# Mutating a minibinder against glutaredoxin

Target, a bacterial glutaredoxin: MSKKVYVYALSTCVHCKNTKKFLEEEGIEYDHVDVDQLTGDEREKVVNEIKEYNPKLSFPTLVVDGEKVIVGLQKDEIKEACGK

Starting binder: SSAEEEIKEIAKRILELLKELGLDDVAEVVQLMLNHYEDVAEDGVSEEDLEEMSDAIIKTVRKLLKDEGADSEEIERLVKKFFEKVIEAAAKQ

A model of the two together, with the target as the first chain:
Amino acid sequence: MSKKVYVYALSTCVHCKNTKKFLEEEGIEYDHVDVDQLTGDEREKVVNEIKEYNPKLSFPTLVVDGEKVIVGLQKDEIKEACGK
Amino acid sequence: SSAEEEIKEIAKRILELLKELGLDDVAEVVQLMLNHYEDVAEDGVSEEDLEEMSDAIIKTVRKLLKDEGADSEEIERLVKKFFEKVIEAAAKQ
């Protein structure tokens, strides 16, 4: 079963870049937000969303099907969560 | 380590300068971007990747400060210095 991943990222974060590349190489569908490109209230709202999933506020933070949280580029965990 | 302390001191100086300019919102964004690299040396990240991210951060800082009508040259210089130290620390691993 194909799973969808949402990536909370920074456009200036090397692990975030590598995570997006890994997802693309594995054929895993994903969306993302680059928090460093947001401004004002929108950035504050997204930062608060991330803190609910990952209180450390570290990047990347992945959420699979709105349920499973994966912190960092955890290749094996990502593959397992996405049925690969 | 002494390298880790130098890296953190440069980041702190960047944030202090931004706060002195009254740009706390910019300082928050810059803090998010720089925090990632304070511990990244051990992850097998290439020097080329680190240089690319240094350029990306400098570009982002330049835009953020331009939008506020502020000069970015000193902050850009400090970001370059920050990444020089990160790259040096990574090379010692």
């Amino acid at each position: 079963m194909s799973k969808k991943v949402y990536v909370y990222a920074l456009s200036t974060c090397v692990h975030c870049k590598n995570t997006k590349k890994f997802l693309e190489e594995e054929g895993i569908e994903y969306d993302h937000v680059d928090v460093d490109q947001l401004t004002g209230d929108e950035r504050e709202k997204v930062v608060n969303e991330i803190k609910e999933y990952n209180p450390k506020l570290s990047f990347p933070t992945l959420v699979v099907d709105g349920e499973k949280v994966i912190v960092g580029l955890q290749k094996d965990e990502i593959k397992e969560a996405c049925g690969k | 380590s002494s390298a880790e302390e130098e890296i953190k001191e440069i980041a702190k100086r960047i944030l202090e300068l931004l706060k002195e300019l009254g740009l706390d919102d910019v300082a928050e964004v810059v803090q998010l971007m720089l925090n990632h690299y304070e511990d990244v040396a051990e992850d097998g990240v290439s020097e080329e990747d680190l240089e690319e991210m240094s350029d990306a951060i400098i570009k982002t800082v330049r835009k953020l400060l331009k939008d506020e009508g502020a000069d970015s040259e000193e902050i850009e210089r400090l970001v370059k210095k920050f990444f020089e130290k990160v790259i040096e620390a990574a090379a010692k691993q």

The helical binder meets the target's T12–K17 stretch, D36, R43 and L57. Binder helix 2 spans this site, while helix 3 lies against the T12–K17 stretch. All structures and binding outcomes here are computed predictions, not measurements. Each mutant is made from, and compared with, the best design so far.

## Mutant 1

Does M33→N/D39→M/M53→Q make the binder stick better?

Prediction: No, binding worsens, so the starting design stays. N33 trades packing on target T12 and D36 for a hydrogen bond to T12, and M39 reaches target S58. Q53 keeps target V14 but loses T12 and C13. The lost packing may outweigh the gains.

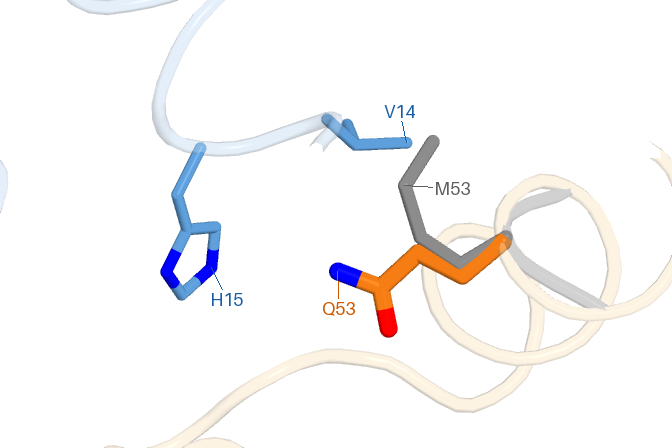
M53→Q near target V14 and H15, with the old binder overlaid on the new pose (old side chain gray, new orange, target residues blue). Here and below, any dashes link polar atoms that lie close in one sampled model; the description keeps to bonds found in a majority of the models.

## Mutant 2

Would V29→Y/V40→W/D49→E be a step backward?

Prediction: Yes, a long one, with no reliable pose. The original residues touch target D36 and R43, H15, and V14, respectively. Aromatic rings may be too bulky for the two valine sites.

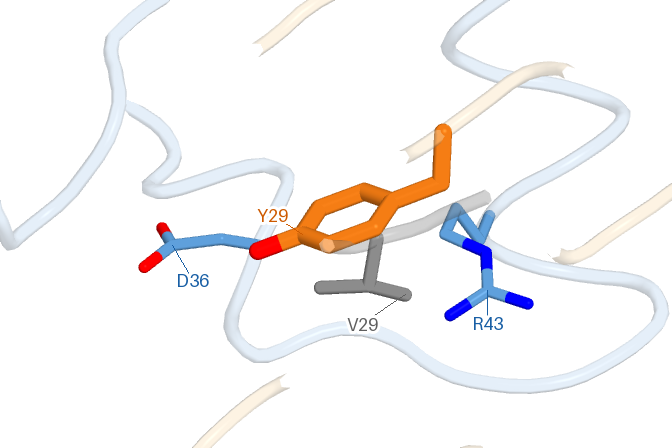
V29→Y beside target D36 and R43.

## Mutant 3

Is binding worse or better with V29→A/M53→Q?

Prediction: Worse. The small A29 loses target D36 and only grazes R43. Q53 hydrogen-bonds to the backbone of target T12 and V14, but binder Y37 loses its bonds there, so this may be merely an exchange.

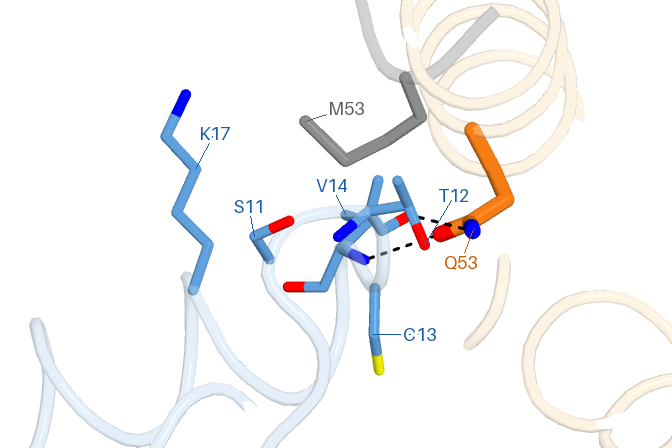
M53→Q beside target S11–V14 and K17.

## Mutant 4

Is V40→D/V45→M/E84→R an upgrade?

Prediction: Yes, and it becomes the best design so far. The longer loop residue M45 shifts from target V14 to H15, which D40 now only brushes. R84 makes no lasting contact. Binder E28 gains a salt bridge to target R43, and binder D25 a hydrogen bond to the target's G40 backbone. These may offset binder Y37's lost backbone bonds, though no mutation can be credited alone.

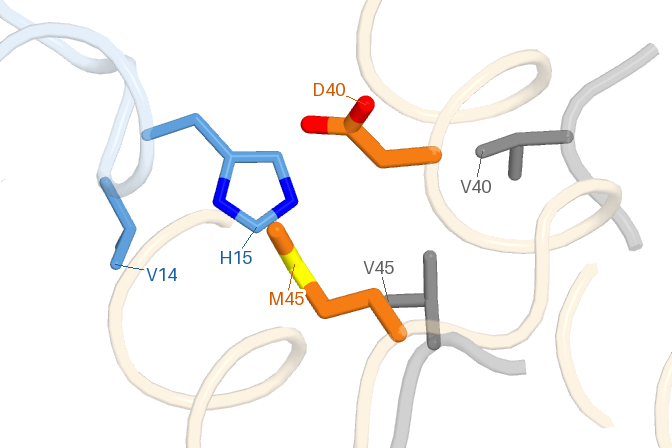
V45→M and V40→D near target V14 and H15, with the old binder overlaid on the new pose.

## Mutant 5

Is the interaction likely to be reinforced by D25→G/D49→M?

Prediction: No, it is badly undermined, and mutant 4 stays. G25 offers target R43 only a backbone hydrogen bond, and both salt bridges to that arginine vanish. M49 still touches target V14, but binder E52 loses its bridge to target K17. Weaker charge pairing is a plausible cause.

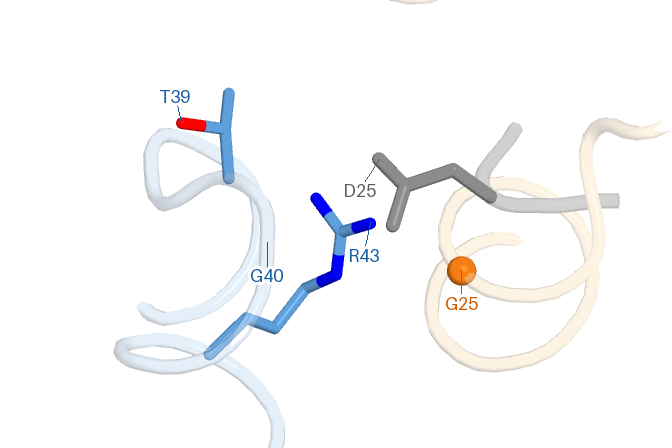
D25→G beside target T39, G40 and R43.

## Mutant 6

Does D25→S/D49→W/A56→G tighten binding?

Prediction: No, binding is much worse, and no dependable pose emerges. Serine lacks the charge that pairs with target R43, and tryptophan adds bulk beside target V14. Glycine removes the methyl group resting on target T12 and may loosen helix 3.

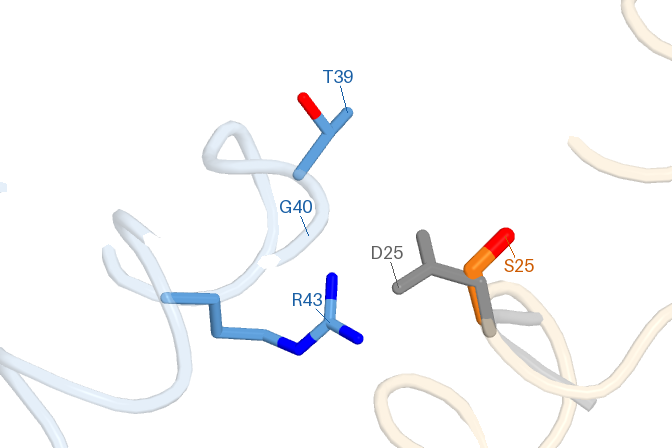
D25→S near target T39, G40 and R43, overlaid on the earlier design's pose.

## Mutant 7

Would R13→Q/H36→Q/K63→R set the binder back?

Prediction: No, it is a large step forward and becomes the best design so far. Q36 gives up target C13 but keeps L10 and F59, and its amide hydrogen-bonds to the F59 backbone. R63 newly bonds to the backbone of target D36, while Q13 stays off the target. Either new bond could explain the gain.

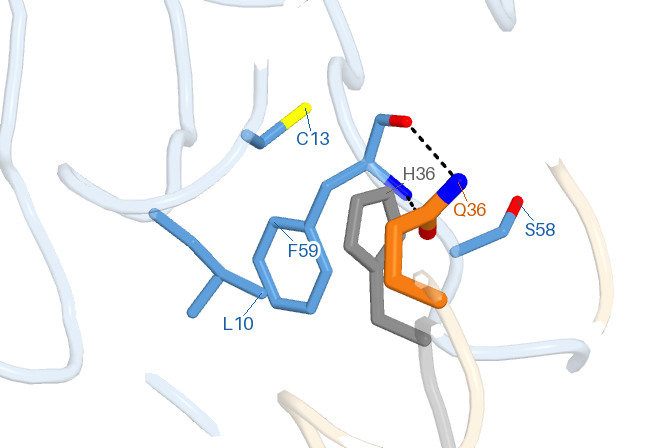
H36→Q among target L10, C13, S58 and F59.

## Mutant 8

Is binding worse or better with D40→A/D49→A/R63→L?

Prediction: Far worse, with the pose uncertain, so mutant 7 stays. Leucine cannot reproduce R63's bond to the target's D36 backbone. The alanines remove two negative charges, near target H15 and V14. Any of these losses could matter.

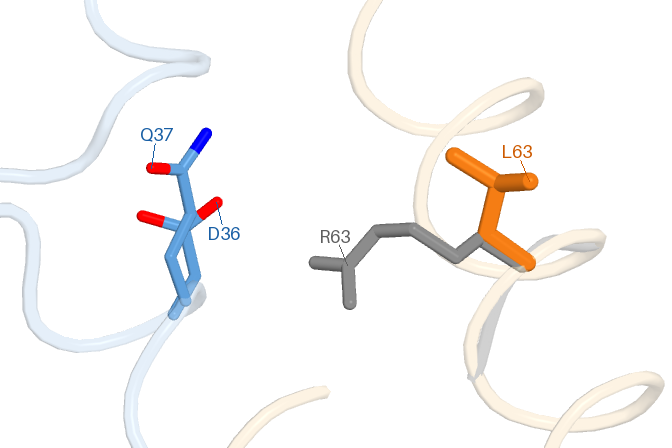
R63→L near target D36 and Q37, overlaid on the earlier design's pose.

## Mutant 9

Is D25→N/M53→D/L64→M an upgrade?

Prediction: No, a downgrade. Neutral N25 keeps a backbone hydrogen bond to target R43 but loses the salt bridge. D53 adds contact with target C13 and a bond to the V14 backbone, apparently too little compensation. M64 loses a faint contact with target D36.

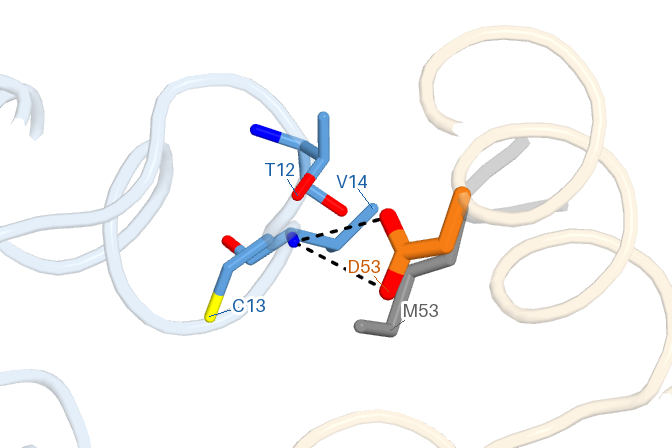
M53→D beside target T12, C13 and V14.

## Mutant 10

Is E52→M/R63→H likely to reinforce the interaction?

Prediction: No, it is severely undermined. E52 lies against target V14 and pairs with K17, while R63 bonds to the target's D36 backbone. Neither replacement holds a contact, suggesting that methionine lacks the needed charge and histidine the reach.

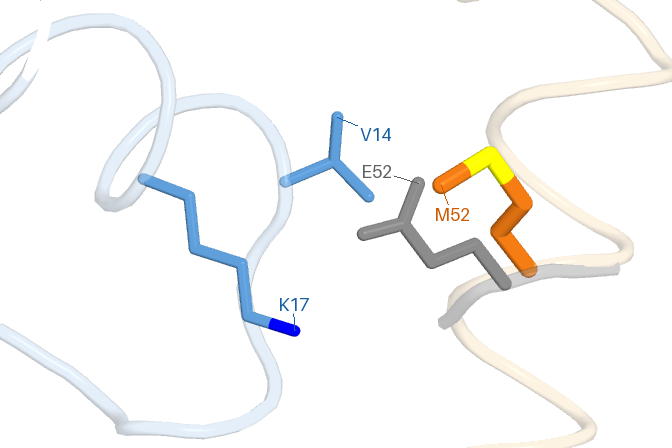
E52→M near target V14 and K17.

## Mutant 11

Does L32→G/E52→R improve the binder's grip?

Prediction: No, binding is much worse. L32 covers the hydrophobic target residues L57 and F59, whereas glycine only skims L57. R52 loses target V14 and K17, and probably repels that lysine. A new salt bridge from binder E28 to target K51 does not appear to compensate.

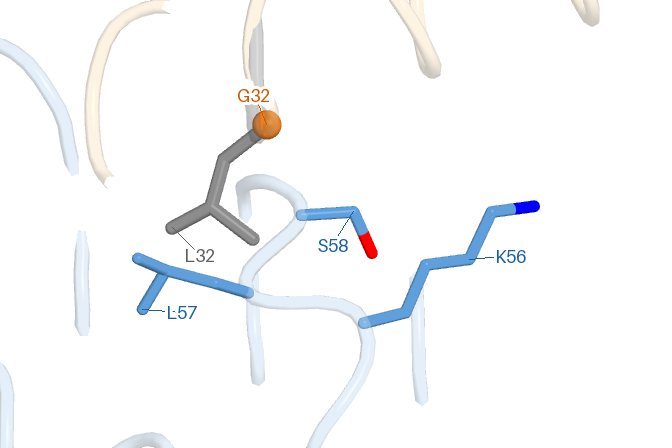
L32→G near target K56, L57 and S58, with the old binder overlaid on the new pose.

## Mutant 12

Would Q36→W/E52→V/A56→N be a step backward?

Prediction: Yes, a big one, leaving no trustworthy pose. Tryptophan replaces the slender amide bonded to the target's F59 backbone, valine cannot pair with target K17, and asparagine may crowd target T12.

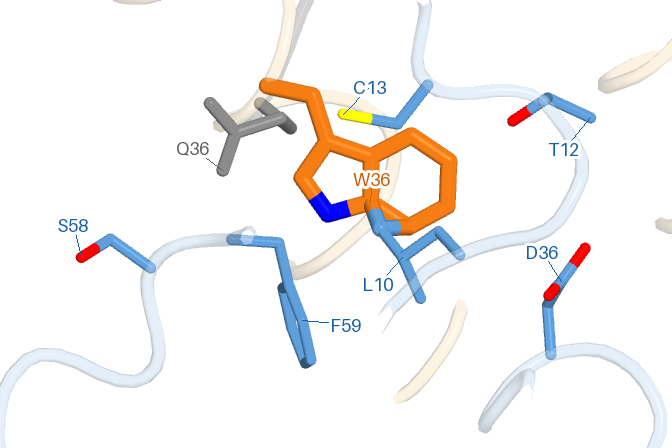
Q36→W near target L10, T12, C13, D36, S58 and F59.

## Mutant 13

Is binding worse or better with D40→E/D49→R?

Prediction: Far worse. The longer E40 packs against target V14 and H15 and bonds to the V14 backbone. R49 still touches that valine, but binder E52 loses both it and target K17. As in mutant 5, replacing D49 accompanies loss of this salt bridge, so the aspartate may help support it.

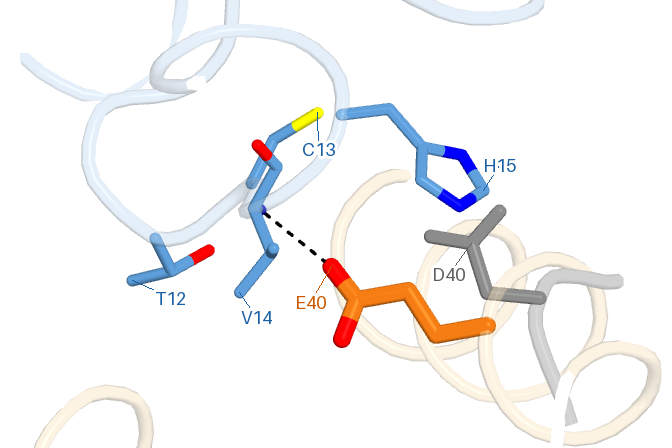
D40→E beside target T12–H15.

## Mutant 14

Is D39→T/M53→E an upgrade?

Prediction: No, more of a sidegrade, and mutant 7 stays. T39 grazes target K56 just as aspartate does. E53 keeps target V14, adding contact with C13 and a bond to the V14 backbone. D53 does likewise in mutant 9, which suggests that mutant's trouble lies in its other mutations.

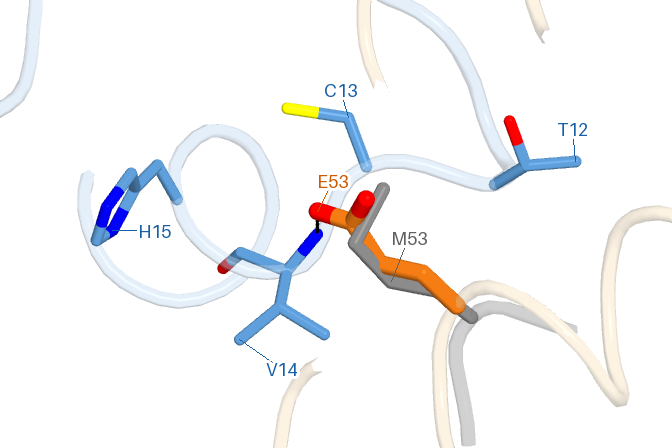
M53→E beside target T12–H15.

## Mutant 15

Is the interaction likely to be reinforced by M33→N/D39→M?

Prediction: Yes, and this becomes the best design so far. N33 keeps the packing on target T12 and adds a hydrogen bond, a good match for a threonine. M39 trades a marginal contact with target K56 for packing on S58, although binder M53 loses target V14. The same pair appears in mutant 1, so either M53→Q or the earlier background may explain that loss.

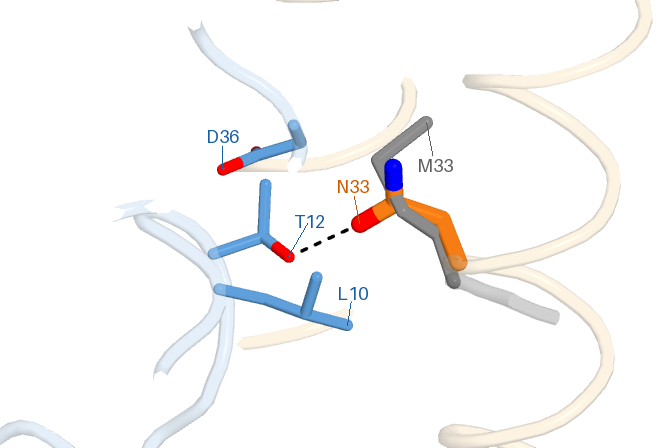
M33→N among target L10, T12 and D36.

## Mutant 16

Does Q36→R/M45→L make the binder stick better?

Prediction: No, binding is far worse, with no convincing pose. Q36 fits among target L10, S58 and F59, where a long, charged arginine may not. The shorter, branched leucine may also miss target H15.

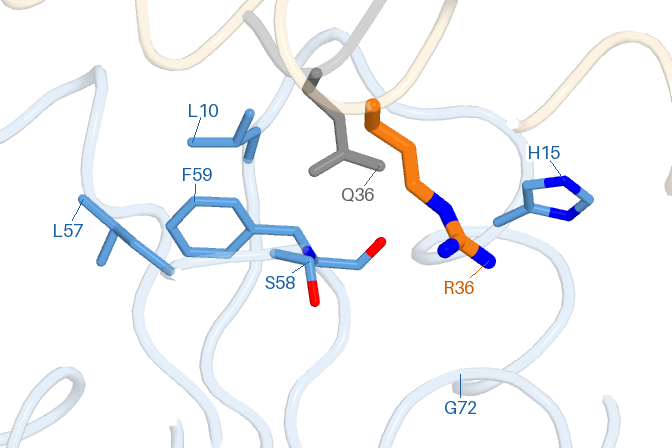
Q36→R near target L10, H15, L57–F59 and G72.

## The resulting design

Mutant 15 is the best overall and is predicted to bind far better than the start. It carries R13→Q/M33→N/H36→Q/D39→M/V40→D/V45→M/K63→R/E84→R.

Final sequence: SSAEEEIKEIAKQILELLKELGLDDVAEVVQLNLNQYEMDAEDGMSEEDLEEMSDAIIKTVRRLLKDEGADSEEIERLVKKFFRKVIEAAAKQ

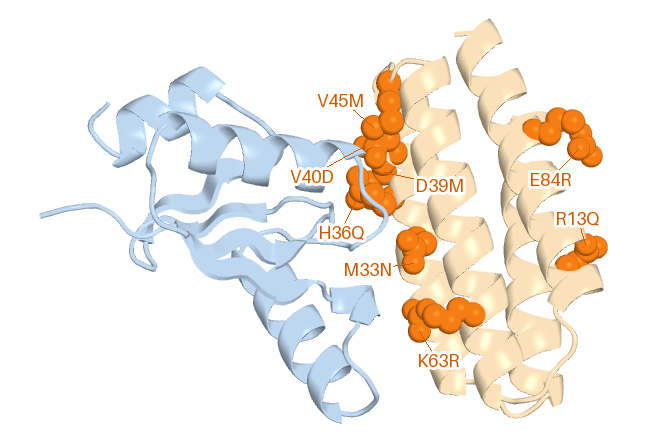
The final complex, with the target pale blue, the binder pale orange and side chains that differ from the start as orange spheres.

## What this target wants

The predictions favor acidic binder residues facing the target's positive charges: D25 and E28 at R43, and E52 at K17, with D49 nearby on V14. Between these anchors they favor modest amides, N33 at target T12 and Q36 at the target's F59 backbone.

Nonpolar packing completes the modelled interface: binder V29 on target D36 and R43, L32 on L57, M39 on S58, M45 on H15, and A56 and I57 on T12. Binder position 53 appears to tolerate methionine or glutamate. Binder R63 arrives with a large predicted gain, though its bond is not evident in the final complex.

The predictions disfavor replacing binder D25, D49 or E52, putting tryptophan or arginine at 36, and placing glycine at interface positions. Because every mutant combines mutations, these preferences remain inferences.